# Mutating a nanobody against a bacterial CN hydrolase domain-containing protein

Target, a bacterial CN hydrolase domain-containing protein: MKGLNVSYTSFSIAAPGRAYDGVTVGSDKWNELLGQQMAILEAAGAEQIVSGYAAAIGKFVNVNKYDSVEKSETVIAQLAASQLIEVEASGPFIEFERWFELIG

Starting nanobody (VHH, numbered sequentially along the chain): ELQLVESGGGLVQAGGSLTVSCAASGFTFSSYAMGWSRQAPGKERELVAMILTSGTTNYADTVEGRFTISRDNAKNTLYLQMNSLKPEDTAMYYCVAMDLSPGWFGPGAYFYWGQGTQVTVSG

The two are predicted to dock like this:
């Protein structure tokens, strides 16, 4: 069998969704919601590259690696449908080796 | 199998002091941020003290100046020294290990709790 293509890396900007409204950090509900996020990401085989708060733009950002673009799309759709996130932007993160190929 | 076992709770008079401790196993203790949460009857669990892997501490306003969190990484043990206790401090106290690595879409810390140790402040 031929090998699959290399992985897909996504860059996402998202905020906590409405499921977090009124939820205290460190409460039982907080853990439940975060556990749901973790389960969705684990089922898709997501590899976290970086996650954090980008202070210059006031947004949470995530760079995750997946075996396919469809896995990334599934994660975003499931998290949004569960009201765990509000997605502002999501798309490919293009590493410089690939970027040079594109401009060549 | 992460395990957190709290001990040292009991009955104490208002104004008194008590130290609770937590024996941790099943993970690399020194790599986790640790903390103490408490839950009073009819209330939500709240984080009252936190100690990062760096040793930096943070406290809820309601306990700052009265409670001191510390850790002994060689013994895999977390401590909470509670002074000037008030009836409002009555709660089940839970040792907390915080997994900051899941870091998903928004601020993320997954909290693992032990079974708790009861602290009752009469007065």
């Amino acid at each position: 069998m031929k090998g699959l293509n290399v992985s897909y890396t996504s860059f996402s900007i998202a905020a906590p969704g409405r499921a977090y409204d009124g939820v205290t950090v460190g409460s039982d509900k907080w853990n439940e919601l975060l556990g749901q996020q973790m389960a969705i990401l684990e089922a898709a085989g997501a590899e976290q590259i970086v996650s954090g708060y980008a202070a210059a733009i006031g947004k949470f950002v995530n760079v995750n690696k997946y075996d396919s673009v469809e896995k990334s799309e599934t994660v975003i759709a499931q998290l949004a449908a569960s009201q765990l996130i509000e997605v502002e932007a999501s798309g490919p993160f293009i590493e410089f080796e690939r970027w040079f190929e594109l401009i060549g | 199998e992460l395990q957190l076992v709290e001990s040292g709770g009991g009955l104490v008079q208002a104004g008194g002091s008590l130290t609770v401790s937590c024996a941790a196993s099943g993970f690399t203790f020194s790599s986790y941020a640790m903390g103490w949460s408490r839950q009073a009857p009819g209330k939500e669990r709240e984080l009252v003290a936190m100690i990062l892997t760096s040793g930096t501490t943070n406290y809820a306003d309601t306990v700052e100046g009265r409670f001191t969190i510390s850790r002994d990484n060689a013994k895999n043990t977390l401590y909470l020294q509670m002074n000037s206790l008030k009836p409002e401090d009555t709660a089940m106290y839970y040792c907390v290990a915080m997994d900051l690595s899941p870091g998903w879409f928004g601020p993320g810390a997954y909290f693992y709790w032990g079974q708790g140790t009861q602290v009752t402040v009469s007065g």

All structures and changes in binding here are computed predictions, not measurements.

## 1. S101->N

The model predicts improved binding to the target for S101->N. Serine at this CDR3 position only grazes target Q48, whereas asparagine hydrogen-bonds to it. The longer amide side chain plausibly suits this polar neighbour better. N101 is carried forward in the new running best.

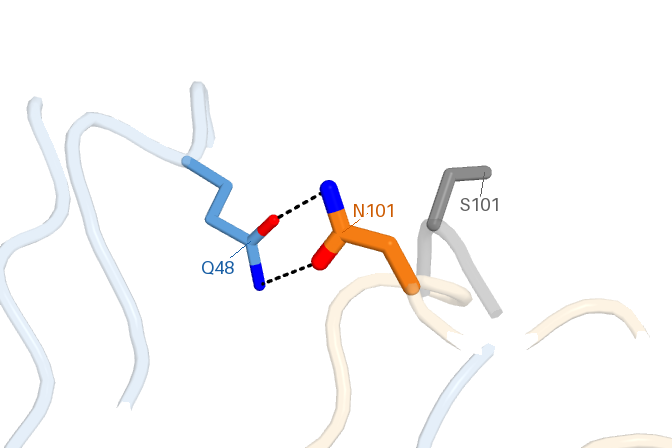
S101->N beside target Q48, with the old side chain gray, the new one orange and target residues blue. Here and below, any dashes link polar atoms that lie close in one sampled model; only those that persist from model to model count as bonds in the text.

## 2. N101->S + F105->T

N101->S + F105->T is predicted to be a much worse binder, and the mutant cannot be placed reliably on the target. In the running best, N101 bonds to target Q48 and F105 sits among target S12, A14, N62, I76, L79 and I85. The starting design docks with S101, so the likelier culprit is threonine, too small and polar for this largely hydrophobic pocket.

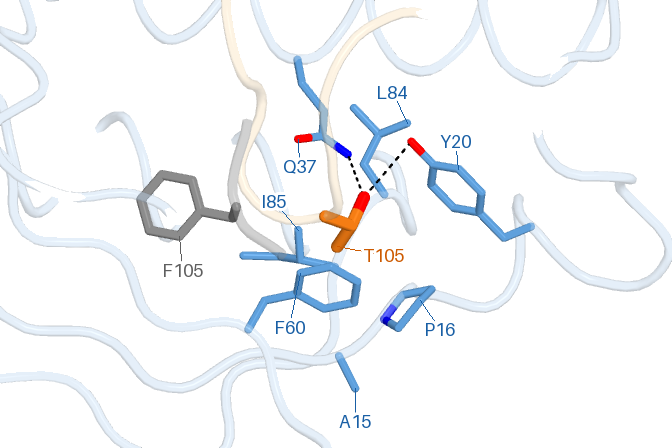
F105->T with target residues including P16, Y20, F60 and I85.

## 3. G106->K

Against the running best, G106->K is computed to be far worse. The binder's glycine lies just within reach of target F60 and N62, and with lysine no dependable complex emerges. A long, charged chain may be hard to accommodate beside that aromatic surface, or the loop may need glycine's flexibility.

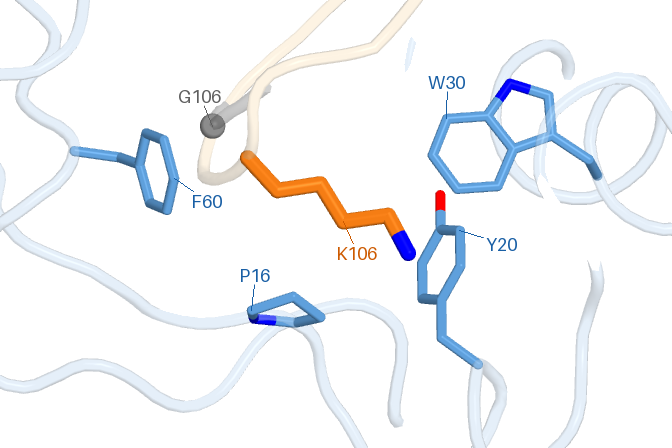
G106->K with target P16, Y20, W30 and F60.

## 4. Y110->L + F111->M

With Y110->L + F111->M, predicted binding goes down sharply. Binder Y110 normally lies along target helix residues N31, L34 and M38, while F111 covers target V25, G26 and W30 and makes a backbone hydrogen bond to N31. The mutant's position is uncertain. Both replacements are hydrophobic, which suggests that ring shape matters at one or both sites.

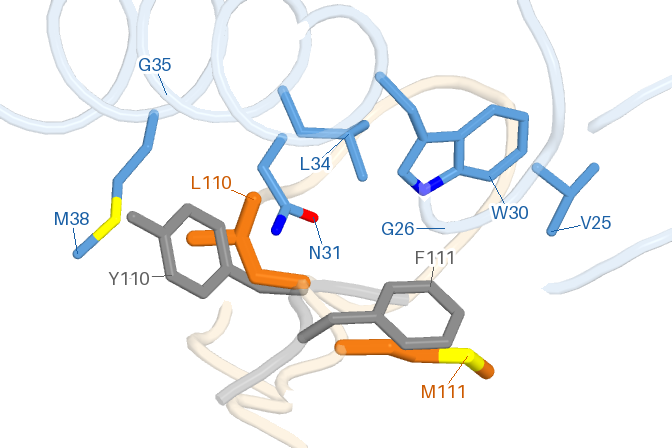
Y110->L + F111->M with target residues including V25, W30, N31, L34 and M38.

## 5. N101->Q + W104->Q

The N101->Q + W104->Q mutant's modelled binding is far weaker than that of the running best. Beforehand, N101 bonds to target Q48, and W104 rests on target L34 and Q37 with a backbone hydrogen bond to S51. Afterwards there is no trustworthy arrangement to inspect. Losing the broad indole surface is a plausible cause, though lengthening residue 101 could contribute.

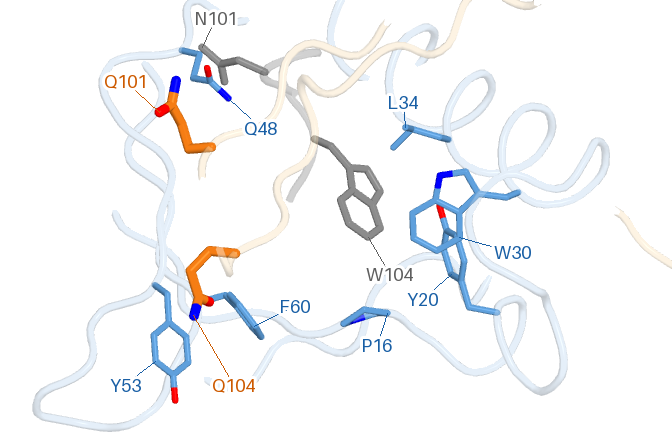
N101->Q + W104->Q laid onto the earlier design's pose, with target residues including L34, Q48 and F60.

## 6. Y110->K

For Y110->K, the model reports severely impaired binding and finds no convincing placement. The tyrosine it replaces contacts target N31, L34 and M38. This single mutation shows that position 110 is sensitive in its own right, probably because a flexible, charged lysine cannot cover that helix face as a flat ring does.

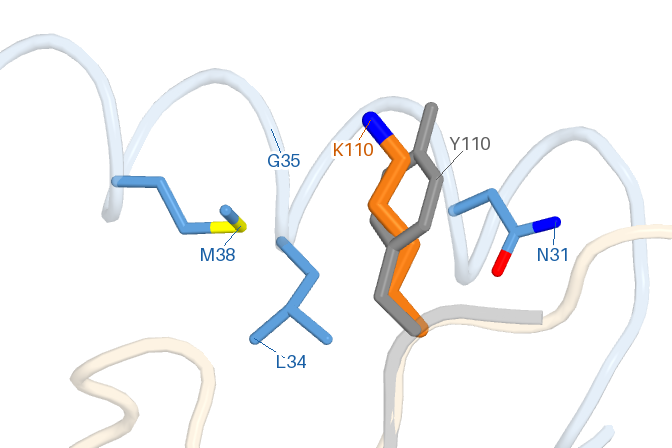
Y110->K with target N31, L34, G35 and M38.

## 7. P102->E

P102->E is expected to be a worse binder. Proline leans on target L34 and M38, and the glutamate mutant has no well-defined docking. A carboxylate next to these greasy side chains would presumably shed water without gaining a charged partner.

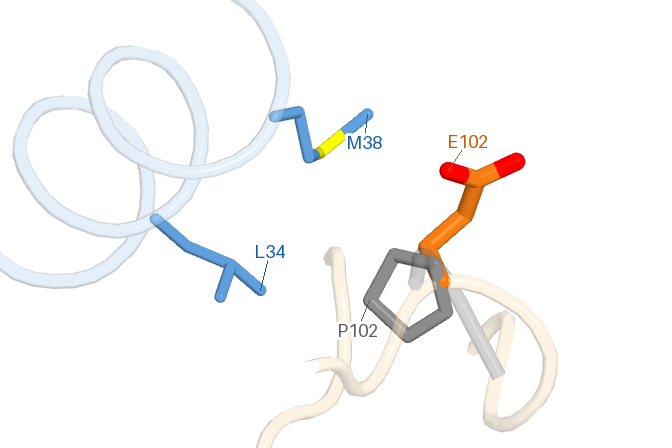
P102->E with target L34 and M38.

## 8. G106->F + F111->S

Compared with the running best, G106->F + F111->S comes out worse in the prediction. F106 reaches target A15, P16, Y20, Q37 and F60. S111 keeps the backbone bond to target N31 but gives up the ring's contacts with V25, G26 and W30. Elsewhere, binder W104 gains target A46 and binder F105 loses target S12. The new ring may fail to repay the lost one, or may itself disturb the loop.

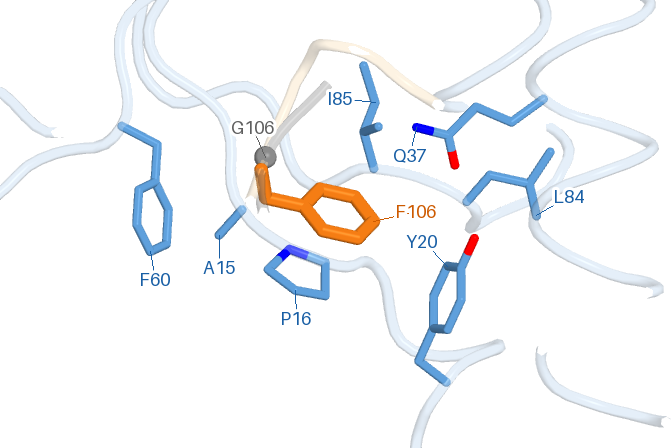
G106->F with target residues including A15, P16, Y20, Q37 and F60.

## 9. N58->D + P102->A

Predicted binding goes up substantially with N58->D + P102->A. Binder position 58, in CDR2, has no lasting contact with the target in either form. A102 keeps target L34 but lets go of M38. Nearby, binder W104 picks up target A46, and binder F105 loses target S12 while forming a backbone-to-backbone hydrogen bond with A15.

Removing proline's constraint may let CDR3 settle more comfortably, although the added charge at 58 could also matter. Both mutations join the running best.

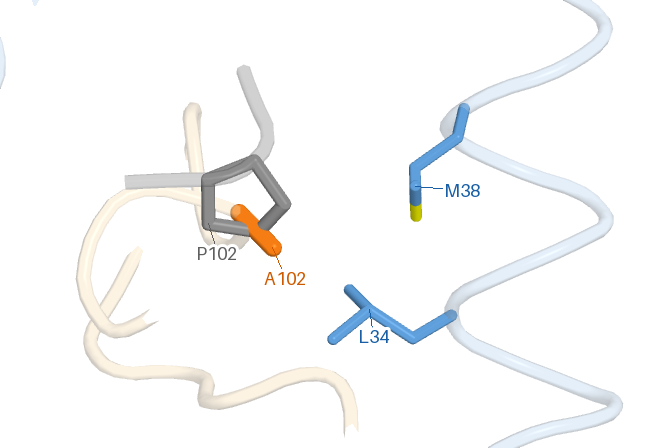
P102->A with target L34 and M38.

## 10. F111->N + Y112->H

The model gives greatly impaired binding for F111->N + Y112->H, with no reliable bound structure. In the running best, F111 covers target V25, G26 and W30, whereas Y112 only brushes target M38. That makes the small, polar asparagine the stronger suspect, but the pair does not separate the effects.

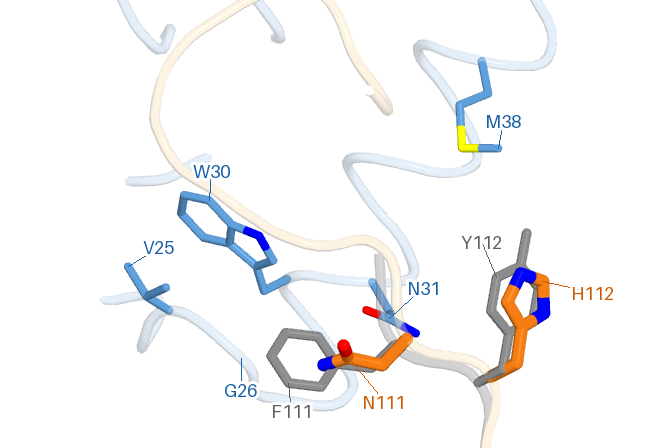
F111->N + Y112->H with target V25, G26, W30, N31 and M38.

## 11. G106->F + Y110->M

G106->F + Y110->M is modelled as a worse binder. Where glycine hardly meets the target, F106 spreads over A15, P16, Y20, L34, Q37, F60 and I85. M110 holds target N31 and L34 but loses M38. Binder F105 regains target S12 and loses its backbone bond to A15, and the salt bridge from framework R45 to target D28 disappears. The extra bulk seems to come at the expense of fit elsewhere.

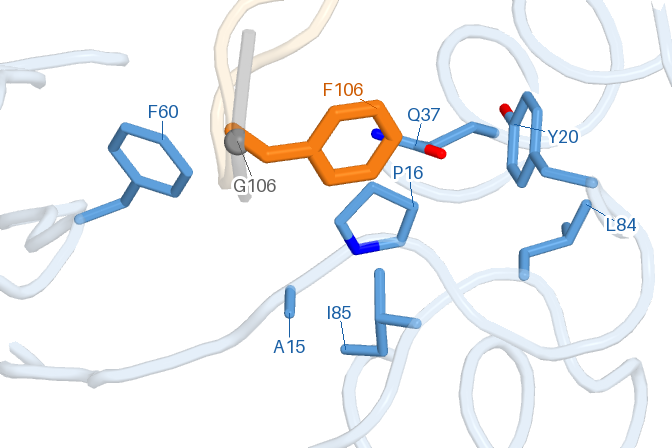
G106->F with target residues including P16, Y20, F60 and I85.

## 12. A102->M + G108->V

Relative to the running best, A102->M + G108->V is computed to be much worse. Binder A102 touches target L34, and G108 skims target W30 and L34. The mutant cannot be positioned with confidence, so contacts offer no direct explanation. Both mutations add bulk near the same helix, and valine also restricts the backbone, so crowding or loop strain is possible.

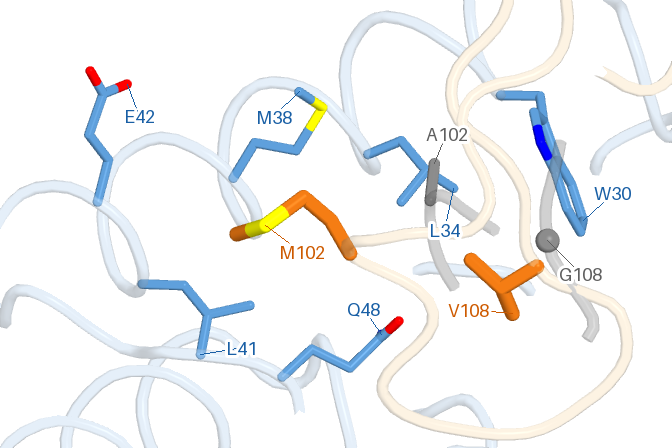
A102->M + G108->V with target residues including W30, L34, M38 and L41.

## 13. W104->S + G106->M

With W104->S + G106->M, expected binding drops steeply. W104 lies against target L41, A46, E47, Q48 and N64, while serine manages only Q37 and backbone bonds to Q48 and S51. M106 adds target A15, P16, Y20, F60 and I85, plus a backbone bond to Q37. Other backbone bonds shift too: binder N101 loses target Q48, and F105 trades target A15 for Q37 and N62. The new contacts apparently cannot replace a well-seated tryptophan, though methionine may carry its own cost.

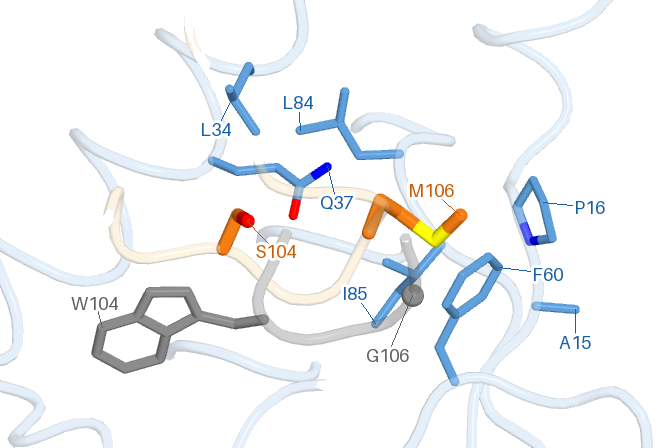
W104->S + G106->M with target residues including A15, P16, Q37 and F60.

## 14. A102->W

The predicted binding of A102->W is weaker than that of the running best. Tryptophan extends the contact from target L34 to G35 and M38. Binder G103 gains a backbone bond to target Q48, and W104 reaches target M38. However, binder N101 loses its backbone bond to target Q48, and F105 loses target A14 and the bond to A15. A large residue here probably nudges the loop into a less favorable position.

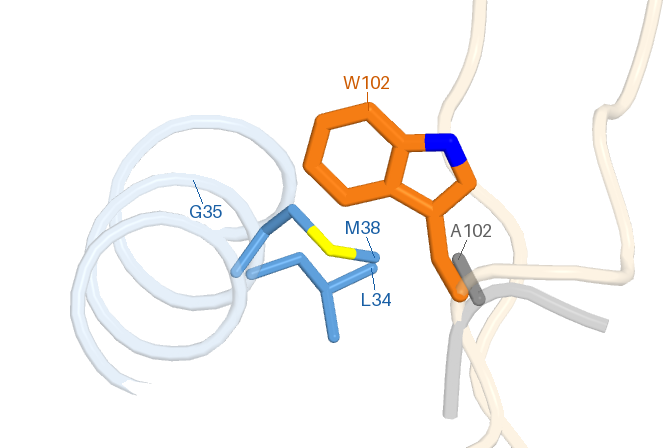
A102->W with target L34, G35 and M38.

## 15. G103->E + F111->L

The model returns heavily impaired binding for G103->E + F111->L, and the complex is poorly defined. Binder G103 makes only glancing contact with target L34, Q37 and S51, where glutamate would introduce both bulk and charge. Leucine removes the flat ring that F111 presents to target V25, G26 and W30. Either change could be responsible.

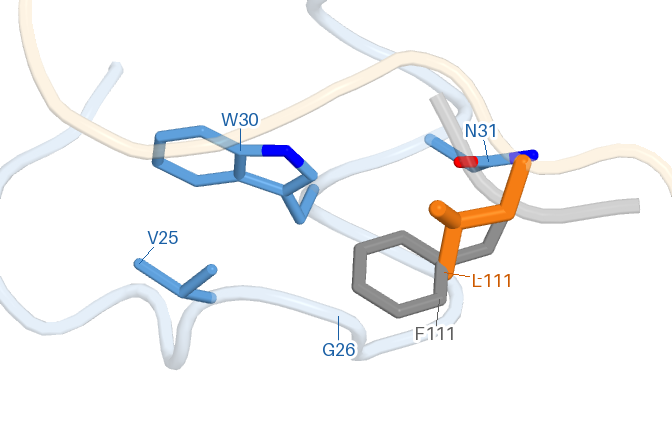
F111->L with target V25, G26, W30 and N31.

## 16. W104->F + P107->F

W104->F + P107->F is predicted to be a far worse binder. F104 retains target L41, A46, Q48 and the backbone bond to S51, but misses E47 and N64. F107 expands from target F60 to A15, P16, Y20 and I85. Binder A102 gains target M38 and G106 bonds to target N62, while F105 loses its backbone bond to target A15. Tryptophan's reach, proline's rigidity or both may matter more than added hydrophobic surface.

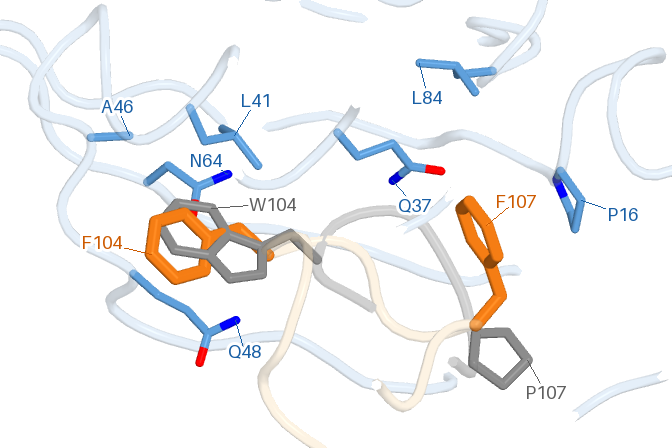
W104->F + P107->F with target residues including P16, L41, A46, Q48 and N64.

## 17. L100->Y + A109->P

Against the running best, L100->Y + A109->P is computed to be better. Neither residue at 100 consistently touches the target, and P109 keeps alanine's backbone bond to target W30. The contact changes lie elsewhere: binder A102 gains target M38, and W104 adds backbone bonds to target Q37 and N62. Meanwhile, N101 loses its bond to target Q48, and F105 loses target A14 and A15.

The mutated residues' own contacts do not explain the gain. Proline may stabilize a useful loop shape, or tyrosine may support CDR3 from within the binder. Both are carried forward.

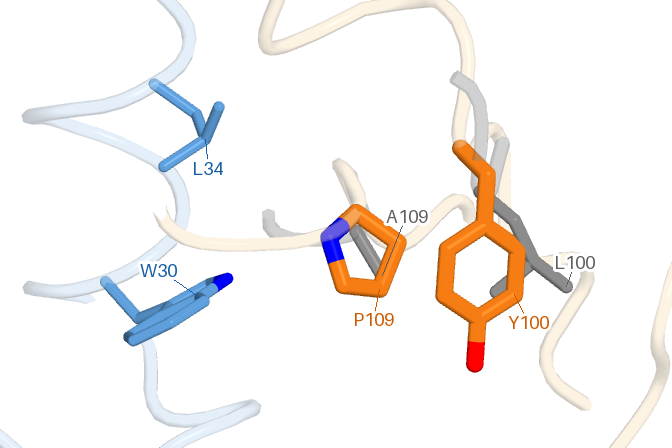
L100->Y + A109->P with target W30 and L34.

## 18. P107->F + P109->A

Modelled binding falls a long way with P107->F + P109->A. In the running best, P107 nestles among target P16, Y20, W30 and F60, and phenylalanine exchanges W30 for A15. A109 preserves the backbone bond to target W30, but binder W104 loses target E47 and G106 loses its backbone bond to target Q37. Removing both prolines may loosen the loop, or the larger ring may displace it.

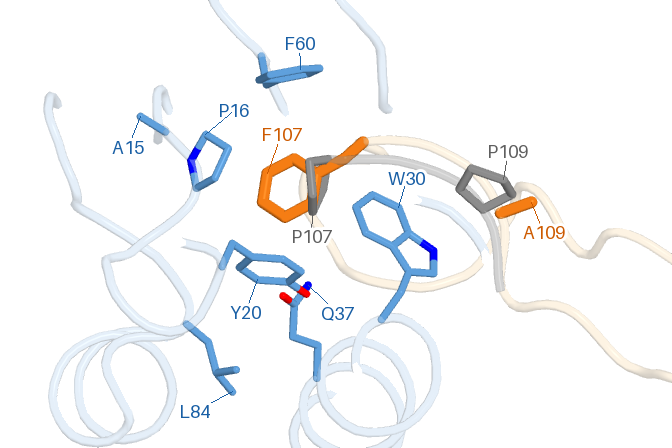
P107->F + P109->A with target residues including P16, Y20, W30 and F60.

## 19. A102->E + Y112->F

For A102->E + Y112->F, predicted binding is much weaker than that of the running best. E102 still touches target M38, while F112 loses tyrosine's faint contact with it. Backbone bonds vanish from binder W104 to target S51 and N62, and from binder F105 to target Q37. Glutamate at 102 also fares poorly in mutant 7, which points to a misplaced charge, though the missing hydroxyl at 112 may contribute.

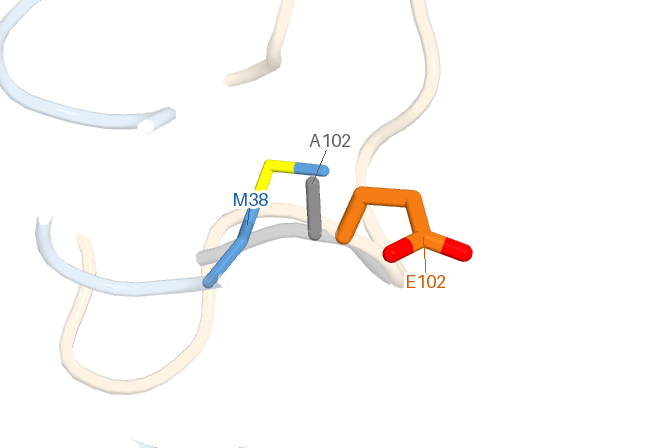
A102->E with target M38.

## The best design and what the target wants

The overall best is mutant 17, which carries N58->D + L100->Y + S101->N + P102->A + A109->P. It is predicted to bind far better than the start, with a confidently modelled interface.

Final sequence: ELQLVESGGGLVQAGGSLTVSCAASGFTFSSYAMGWSRQAPGKERELVAMILTSGTTDYADTVEGRFTISRDNAKNTLYLQMNSLKPEDTAMYYCVAMDYNAGWFGPGPYFYWGQGTQVTVSG

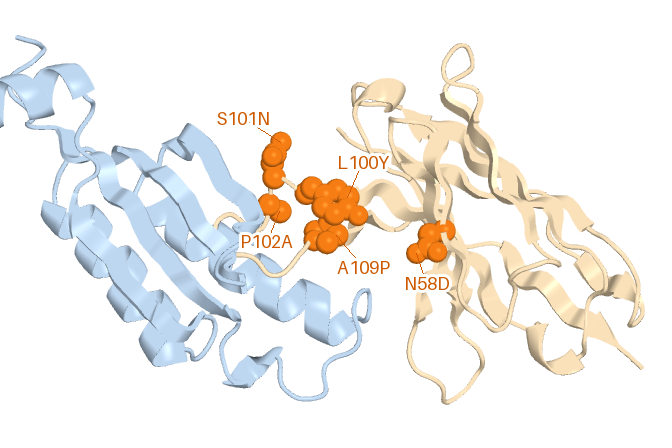
The final complex, with the target pale blue, the binder pale orange and side chains that differ from the start as orange spheres.

The predictions favor a CDR3 that keeps its aromatic anchors. Binder W104 spans target L41, A46, E47, Q48 and N64, and F105 fills the pocket around target V75, I76, L79 and I85. Y110 follows the target helix from N31 to M38, and F111 covers target V25, G26 and W30. Every mutant that replaces one of these fares worse, although only Y110 is changed alone. At the edge, framework E44, R45 and W113 meet target S27, D28 and N31, with R45 supplying a salt bridge.

Between the anchors, the predictions favor small or shape-setting residues: alanine at 102, glycine at 103, 106 and 108, and proline at 107 and 109. These probably position the backbone for hydrogen bonds to target W30, N31, Q37, S51 and N62. Asparagine is preferred to serine at 101, even though its bond to target Q48 does not persist, while D58, Y100, A102 and P109 are introduced only in pairs.

The things to avoid are glutamate at 102, lysine at 106 or 110, smaller anchors, and bulk at 102, 106 or 107. Larger side chains at those three positions often touch more of the target, yet the mutants carrying them are all predicted to bind less well.